The target is a blue (type 1) copper domain-containing protein from Actinomycetota.

Target sequence: MTPRLSLRTTFAALVAVSALSACGGGTSAPAQTVPTDAGLVVTAVKTIRFDASEYTATAGDIKVAYSNEDSVRHTLVVVKDGTKVPNFKLVVAQKGAVDVAAVNLTTGSYTLICDVPGHQNMKATLTVS

Starting minibinder sequence: QSLMEMYLEFKEKAPMPLGMAVQEFVKNNPGLSQKQKDRIYQTAMEGLYKILDKLEAEVIKLQ

Predicted structure:
């Protein structure tokens, strides 16, 4: 159990992790982790699926974390009434990758999809309330 | 470029032609429910991954 007195020690640990993470691939960013304050967490899993068929989130600015446990590239986009929500797409290029971004959504029903050609069954409902 | 690297590129690309072929098949069979179409697609991808697992094992042996 981490003591509360080590808040500034966490800062030093973050610096050490940053220095050691330089071994990432060419144009790939250093590996990210899923943030604990994400309002929606989605995982791509084998065999070309999301880890659930239904997701929920609270309306507003939603921090979305997307991770890849599958062995191929996957994307995450949000669809409302047949149209992609603009300016939002997460990409997880390989196993272990994580991508994070925020999207503003109002109350309603949405579809999460992977838009990689051939991944057409990779979809789930998102209920925003 | 190693044999394993070439295989991983193949694995990355393999789902697309199968997924497109399955989509053409289900599109030409409008009597199928959406649940049935989804199950057919998933069955195809599950089969592909079994094939890919066997191919990966063979590539490992050939190295």
């Amino acid at each position: 159990m981490t003591p509360r007195l080590s808040l500034r020690t966490t800062f030093a640990a973050l610096v050490a992790v940053s220095a050691l993470s330089a071994c990432g691939g060419g144009t790939s960013a250093p590996a990210q982790t899923v943030p604990t304050d994400a309002g929606l967490v989605v995982t791509a899993v084998k065999t070309i699926r999301f880890d659930a068929s239904e997701y929920t989130a609270t309306a507003g600015d939603i921090k979305v974390a997307y991770s890849n446990e599958d062995s191929v590239r996957h994307t995450l986009v949000v669809v409302k009434d047949g149209t992609k929500v603009p300016n939002f797409k997460l990409v997880v290029a390989q196993k272990g990758a994580v991508d994070v971004a925020a999207v503003n959504l109002t109350t309603g029903s949405y579809t999460l999809i992977c838009d990689v050609p051939g991944h057409q069954n990779m979809k789930a409902t998102l209920t925003v309330s | 470029q190693s044999l394993m690297e070439m295989y991983l590129e193949f694995k990355e690309k393999a789902p697309m032609p199968l997924g497109m072929a399955v989509q053409e098949f289900v599109k030409n069979n409008p009597g199928l429910s959406q649940k049935q179409k989804d199950r057919i697609y998933q069955t195809a991808m599950e089969g592909l991954y079994k094939i890919l697992d066997k191919l990966e094992a063979e590539v490992i042996k050939l190295q």

Both the structures and the direction of every change in binding were computed, and neither was checked by experiment.

The first candidate, Y49W in the binder's second helix, came out far behind the starting design in the prediction. The tyrosine had rested against target K46, T47, I48 and D70 and hydrogen-bonded to D70. With tryptophan, the binder could not be placed reliably. Perhaps the larger ring, which lacks a hydroxyl, did not suit this site.

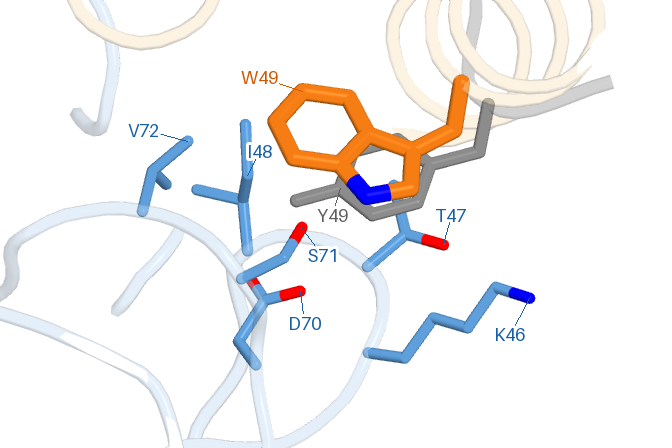
Y49W near target K46, T47, I48 and D70, with the old side chain gray, the new one orange and target residues blue. In every panel, a dashed line is a polar contact in that particular model; only those that persist from model to model count as bonds in the text.

Y41F/M45I, also in helix 2, was predicted to bind far worse than the start. Binder Y41 had hydrogen-bonded to the backbone of target G118 and touched H119 and N121, while binder M45 lay against target I48. The pair removed a hydroxyl and swapped a flexible side chain for a branched one, but no dependable complex emerged, and neither replacement could be blamed alone.

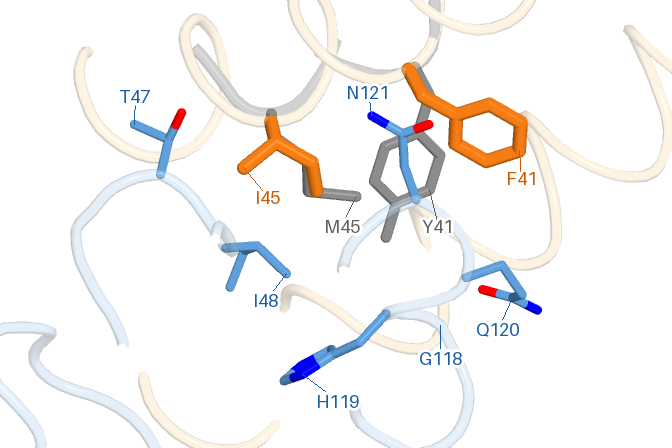
Y41F/M45I laid onto the earlier pose, near target I48, G118, H119 and N121.

With P15T in helix 1, computed binding went up sharply. Threonine kept the proline's packing against target I48 and added a hydrogen bond to H119. Nearby, binder E12 traded a hydrogen bond to the backbone of target R73 for a salt bridge with that residue, binder M16 reached target V116, and the backbone of binder G19 bonded to target Q120. The new hydroxyl probably helped, and removing proline may also have relaxed the helix. This became the best design so far.

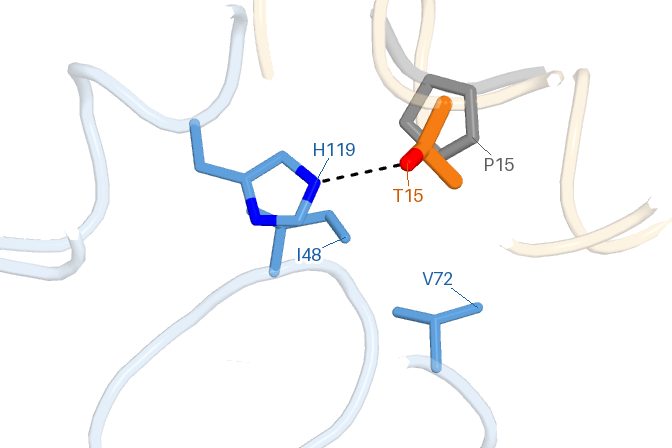
P15T beside target I48, V72 and H119.

Adding E12R/Y41T, one replacement in each helix, had a strongly negative predicted effect. Binder E12 had paired with target R73, and binder Y41 had contacted target I48, G118 and N121. The new binding mode was uncertain. Repulsion between the arginines was a plausible cause, though it could not be separated from the loss of the aromatic ring.

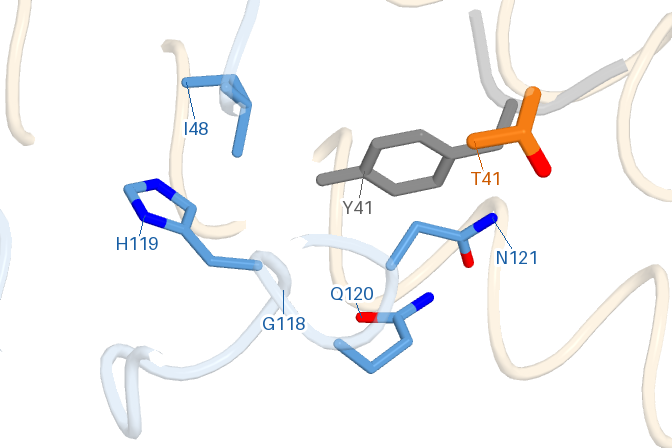
Y41T laid onto the earlier pose, near target I48, G118 and N121.

Q42L in helix 2 was far inferior to the P15T design by the score. The glutamine had hydrogen-bonded to target T47 and leaned on R49, whereas the leucine variant gave no trustworthy arrangement. A purely hydrophobic side chain may have been a poor match for these polar neighbours.

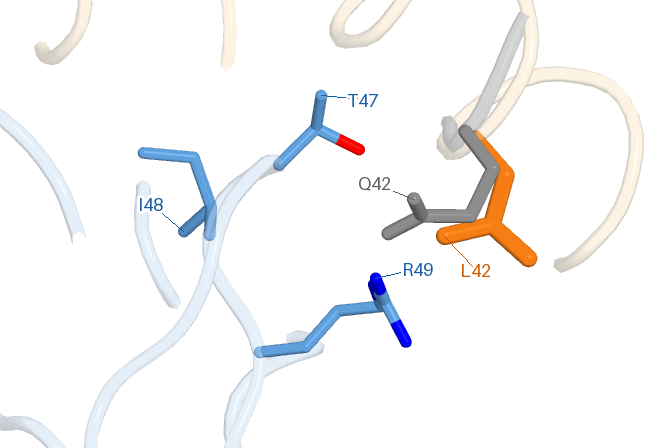
Q42L laid onto the earlier pose, beside target T47, I48 and R49.

The candidate M20I/E46L, spanning both helices, also came out far behind in the prediction. Binder position 20 still packed against target P117, and position 46 still only grazed target T47. A hydrogen bond from binder D38 to target N121 disappeared, but the contacts hardly explained so large a drop.

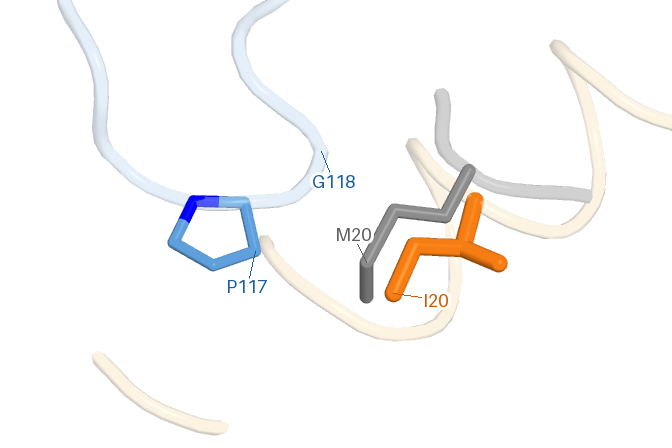
M20I beside target P117 and G118.

K11L in helix 1 was predicted to bind worse. Lysine had hydrogen-bonded to target S71 and packed against S71 and V72. Leucine, shorter and without a polar tip, only brushed them. Binder E46 gained a salt bridge to target R49, but binder T15 lost its bond to target H119 and binder Y41 its contact with target I48.

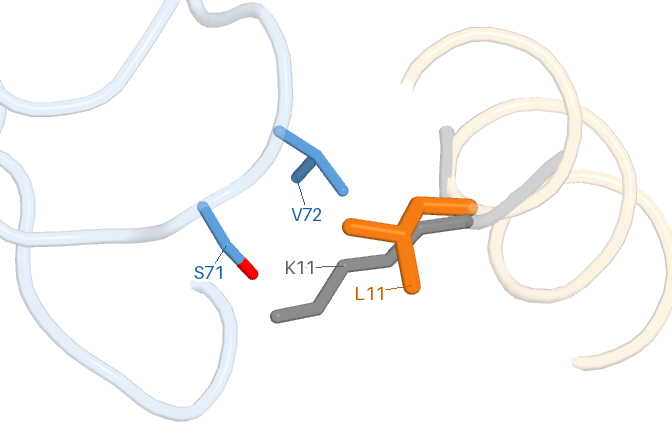
K11L near target S71 and V72, with the old binder laid onto the new pose.

Q23N in helix 1 came out ahead in the prediction and joined P15T in the best design so far. The shorter amide made less contact with target Q120, while in the other helix binder D38 gained a salt bridge to target K123 and binder M45 reached target T47. Less bulk at position 23 may have let the binder settle more favorably.

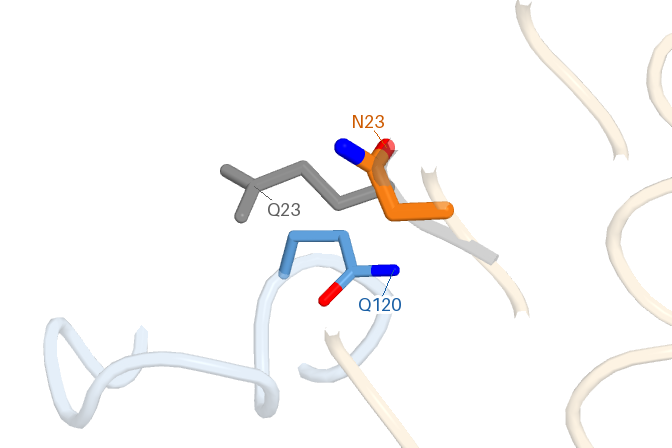
Q23N beside target Q120.

On the P15T/Q23N design, L8S/K11Q in helix 1 sent computed binding down. Binder position 8 was marginal to target S71 either way. Binder Q11 kept the hydrogen bond to S71 but lost the packing on target V72, as did binder E12. The links from binder T15 to target H119 and binder D38 to target K123 also went. Keeping the S71 bond was apparently not enough, although L8S may have contributed.

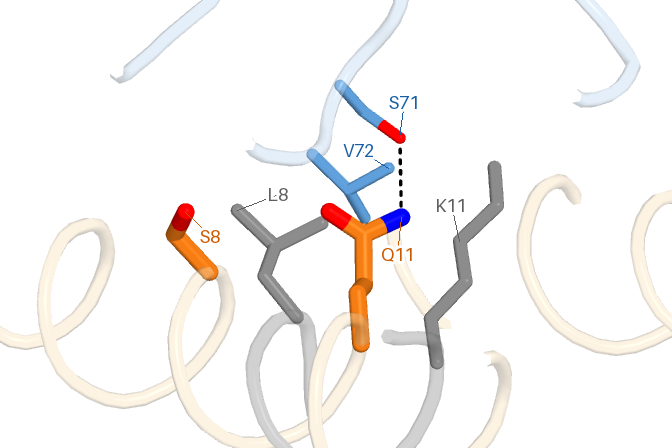
L8S/K11Q near target S71 and V72.

The predicted effect of Q34E in helix 2 was negative. Glutamine had only skimmed target N121 and K123, and glutamate formed no salt bridge with K123 despite its complementary charge. Instead, binder D38 lost its bridge to that lysine, and binder E12 and T15 lost contacts with target V72 and H119, respectively.

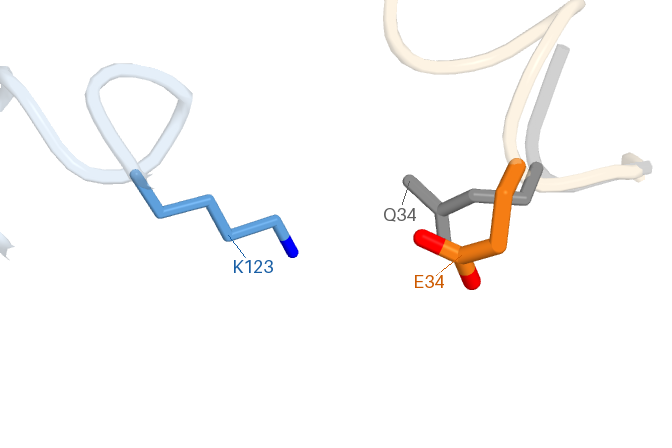
Q34E near target K123, with the old binder laid onto the new pose.

Q42E was inferior by the score. Glutamine had hydrogen-bonded to the backbone and side chain of target T47 and rested on R49, while glutamate kept only a faint contact with R49. Binder D38 and M45 also lost their respective contacts with target K123 and T47. The carboxylate cannot donate hydrogen bonds as the amide can, and it apparently gained nothing in return.

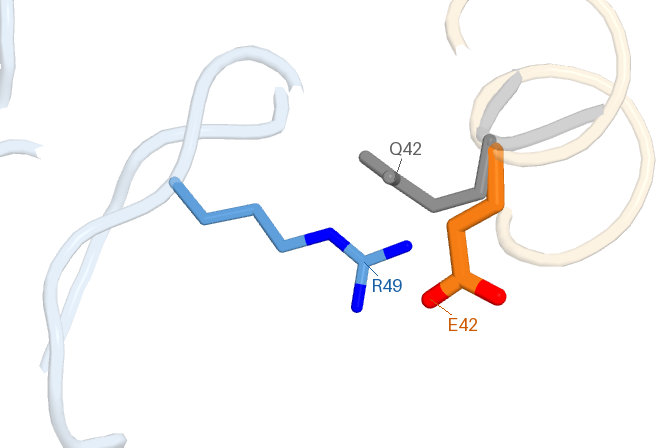
Q42E near target R49, with the old binder laid onto the new pose.

Q34K came out behind the best design so far in the prediction. Lysine gave up the glutamine's slight contacts with target N121 and K123 and found no lasting partner. The bridge from binder D38 to target K123 vanished, along with packing by binder E12 on target V72 and binder M45 on target T47. With both charges unfavorable, this peripheral position seemed to prefer a neutral residue.

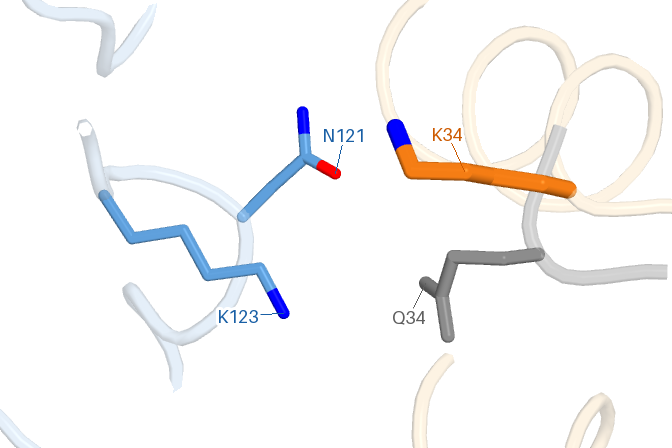
Q34K near target N121 and K123.

N23F was predicted to bind worse. Phenylalanine packed against target Q120, which asparagine had scarcely reached, and no other contacts changed. Glutamine had also made more contact here and ranked below asparagine, suggesting that small size mattered more than extra packing.

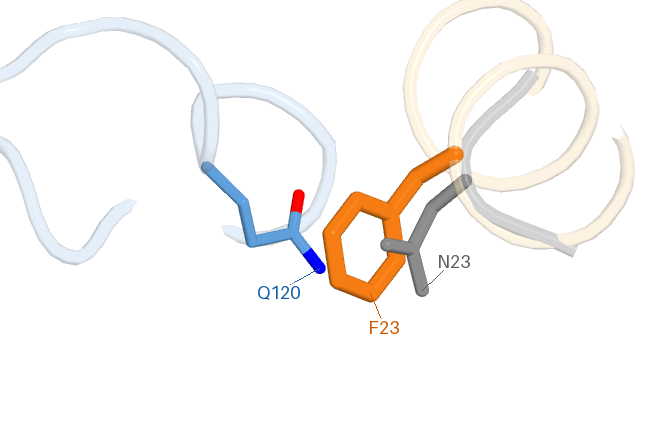
N23F beside target Q120.

The helix 2 pair Y41N/Q42R was superior by the score and was carried forward with P15T/Q23N. Binder N41 exchanged the tyrosine's contacts with target I48 and G118 for a hydrogen bond and packing with Q120, while still touching N121. Binder R42 gave up the bonds to target T47 and sat near the like-charged R49, but its backbone bonded to target N121, which binder M45 now touched too. The closer fit around Q120 and N121 may have outweighed the repulsion, though neither replacement was tested alone.

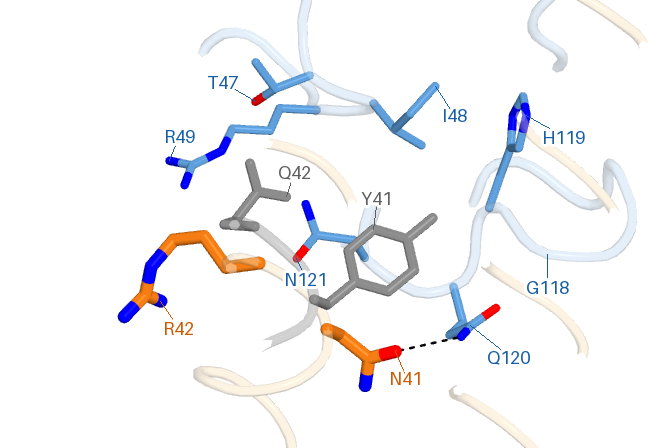
Y41N/Q42R among target T47, I48, R49, G118, Q120 and N121.

When M45I was made on this new design, computed binding went down. Methionine had spanned target I48 and N121, whereas isoleucine lay against T47 and I48. Binder T15 and R42 lost their hydrogen bonds to target H119 and N121, and binder N41 its packing on target Q120. The branched side chain probably lacked the reach to connect both patches.

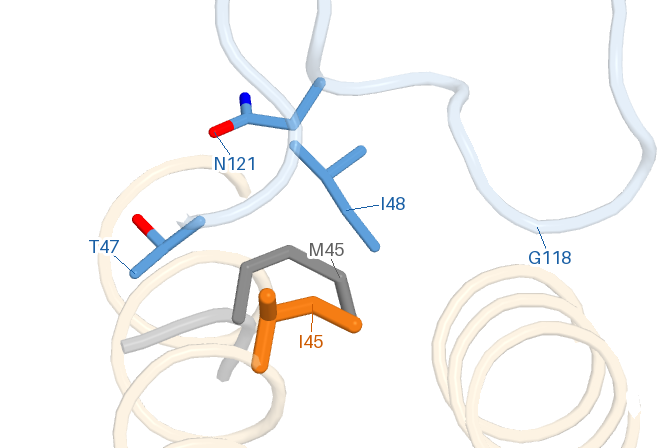
M45I near target T47, I48, G118 and N121.

E9D in helix 1 left predicted binding about the same and was not kept. Neither acid made a persistent contact with the target, so shortening the side chain had little to disturb.

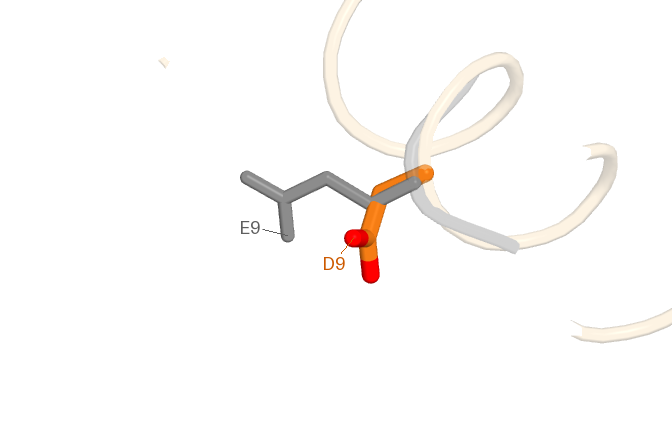
E9D, with no target residue close enough to be drawn.

The candidate E9D/G47A came out roughly level with the best design so far in the prediction and was not kept either. Neither binder position engaged the target before or after. Alanine generally favors a helix more than glycine does, but no benefit showed here in helix 2.

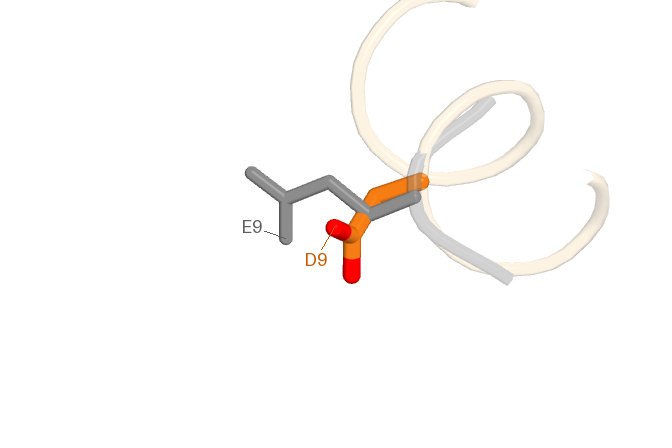
E9D from the E9D/G47A candidate, with no target residue within drawing range.

D38E in helix 2 had a negative predicted effect. The longer acid kept the salt bridge to target K123 and added packing and a backbone hydrogen bond with N121. However, binder R42 and M45 lost their contacts with N121, and binder N41 stopped packing against target Q120. The new contacts seemed to come at the neighbours' expense.

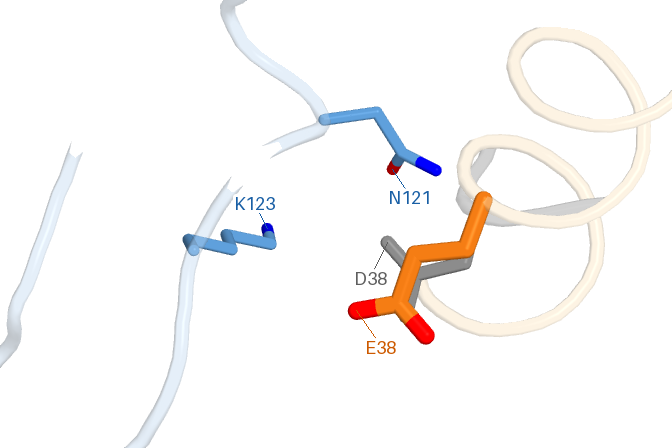
D38E beside target N121 and K123.

The best design overall was P15T/Q23N/Y41N/Q42R, which had a confidently modelled interface and was predicted to bind far better than the start.

Final sequence: QSLMEMYLEFKEKATMPLGMAVNEFVKNNPGLSQKQKDRINRTAMEGLYKILDKLEAEVIKLQ

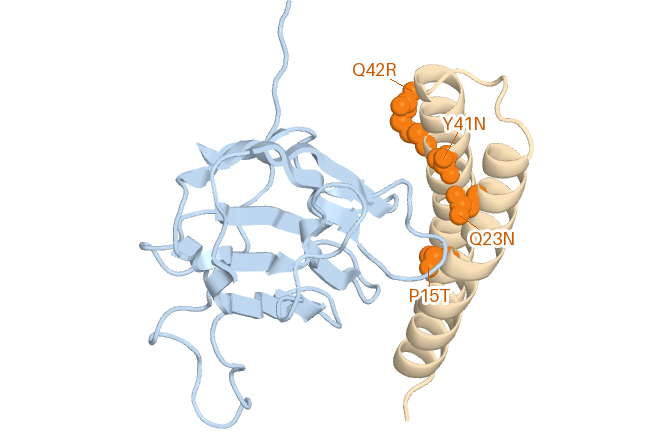
The final complex, with the target pale blue, the binder pale orange and side chains that differ from the start as orange spheres.

Against this target, the predictions favored two helices that packed around target I48 and made polar contacts along H119 to K123. In binder helix 1, the clearest gain came from threonine at 15, which met both target I48 and H119. The favored design also had lysine at 11 for target S71 and V72, glutamate at 12 for R73, methionines at 16 and 20 on the V116 and P117 patch, and a short amide at 23 beside Q120.

In binder helix 2, the predictions favored aspartate at 38 for target K123, N41 and R42 as a pair at target Q120 and N121, flexible methionine at 45 between target I48 and N121, and tyrosine at 49 against target K46 to I48 and D70.

They disfavored leucine at binder positions 11 or 42, glutamate at 42, either charge at 34, branching at 45, and larger side chains at 23, 38 or 49. A replacement that added local contacts could still come out behind in the prediction, so each needed judging across the whole interface.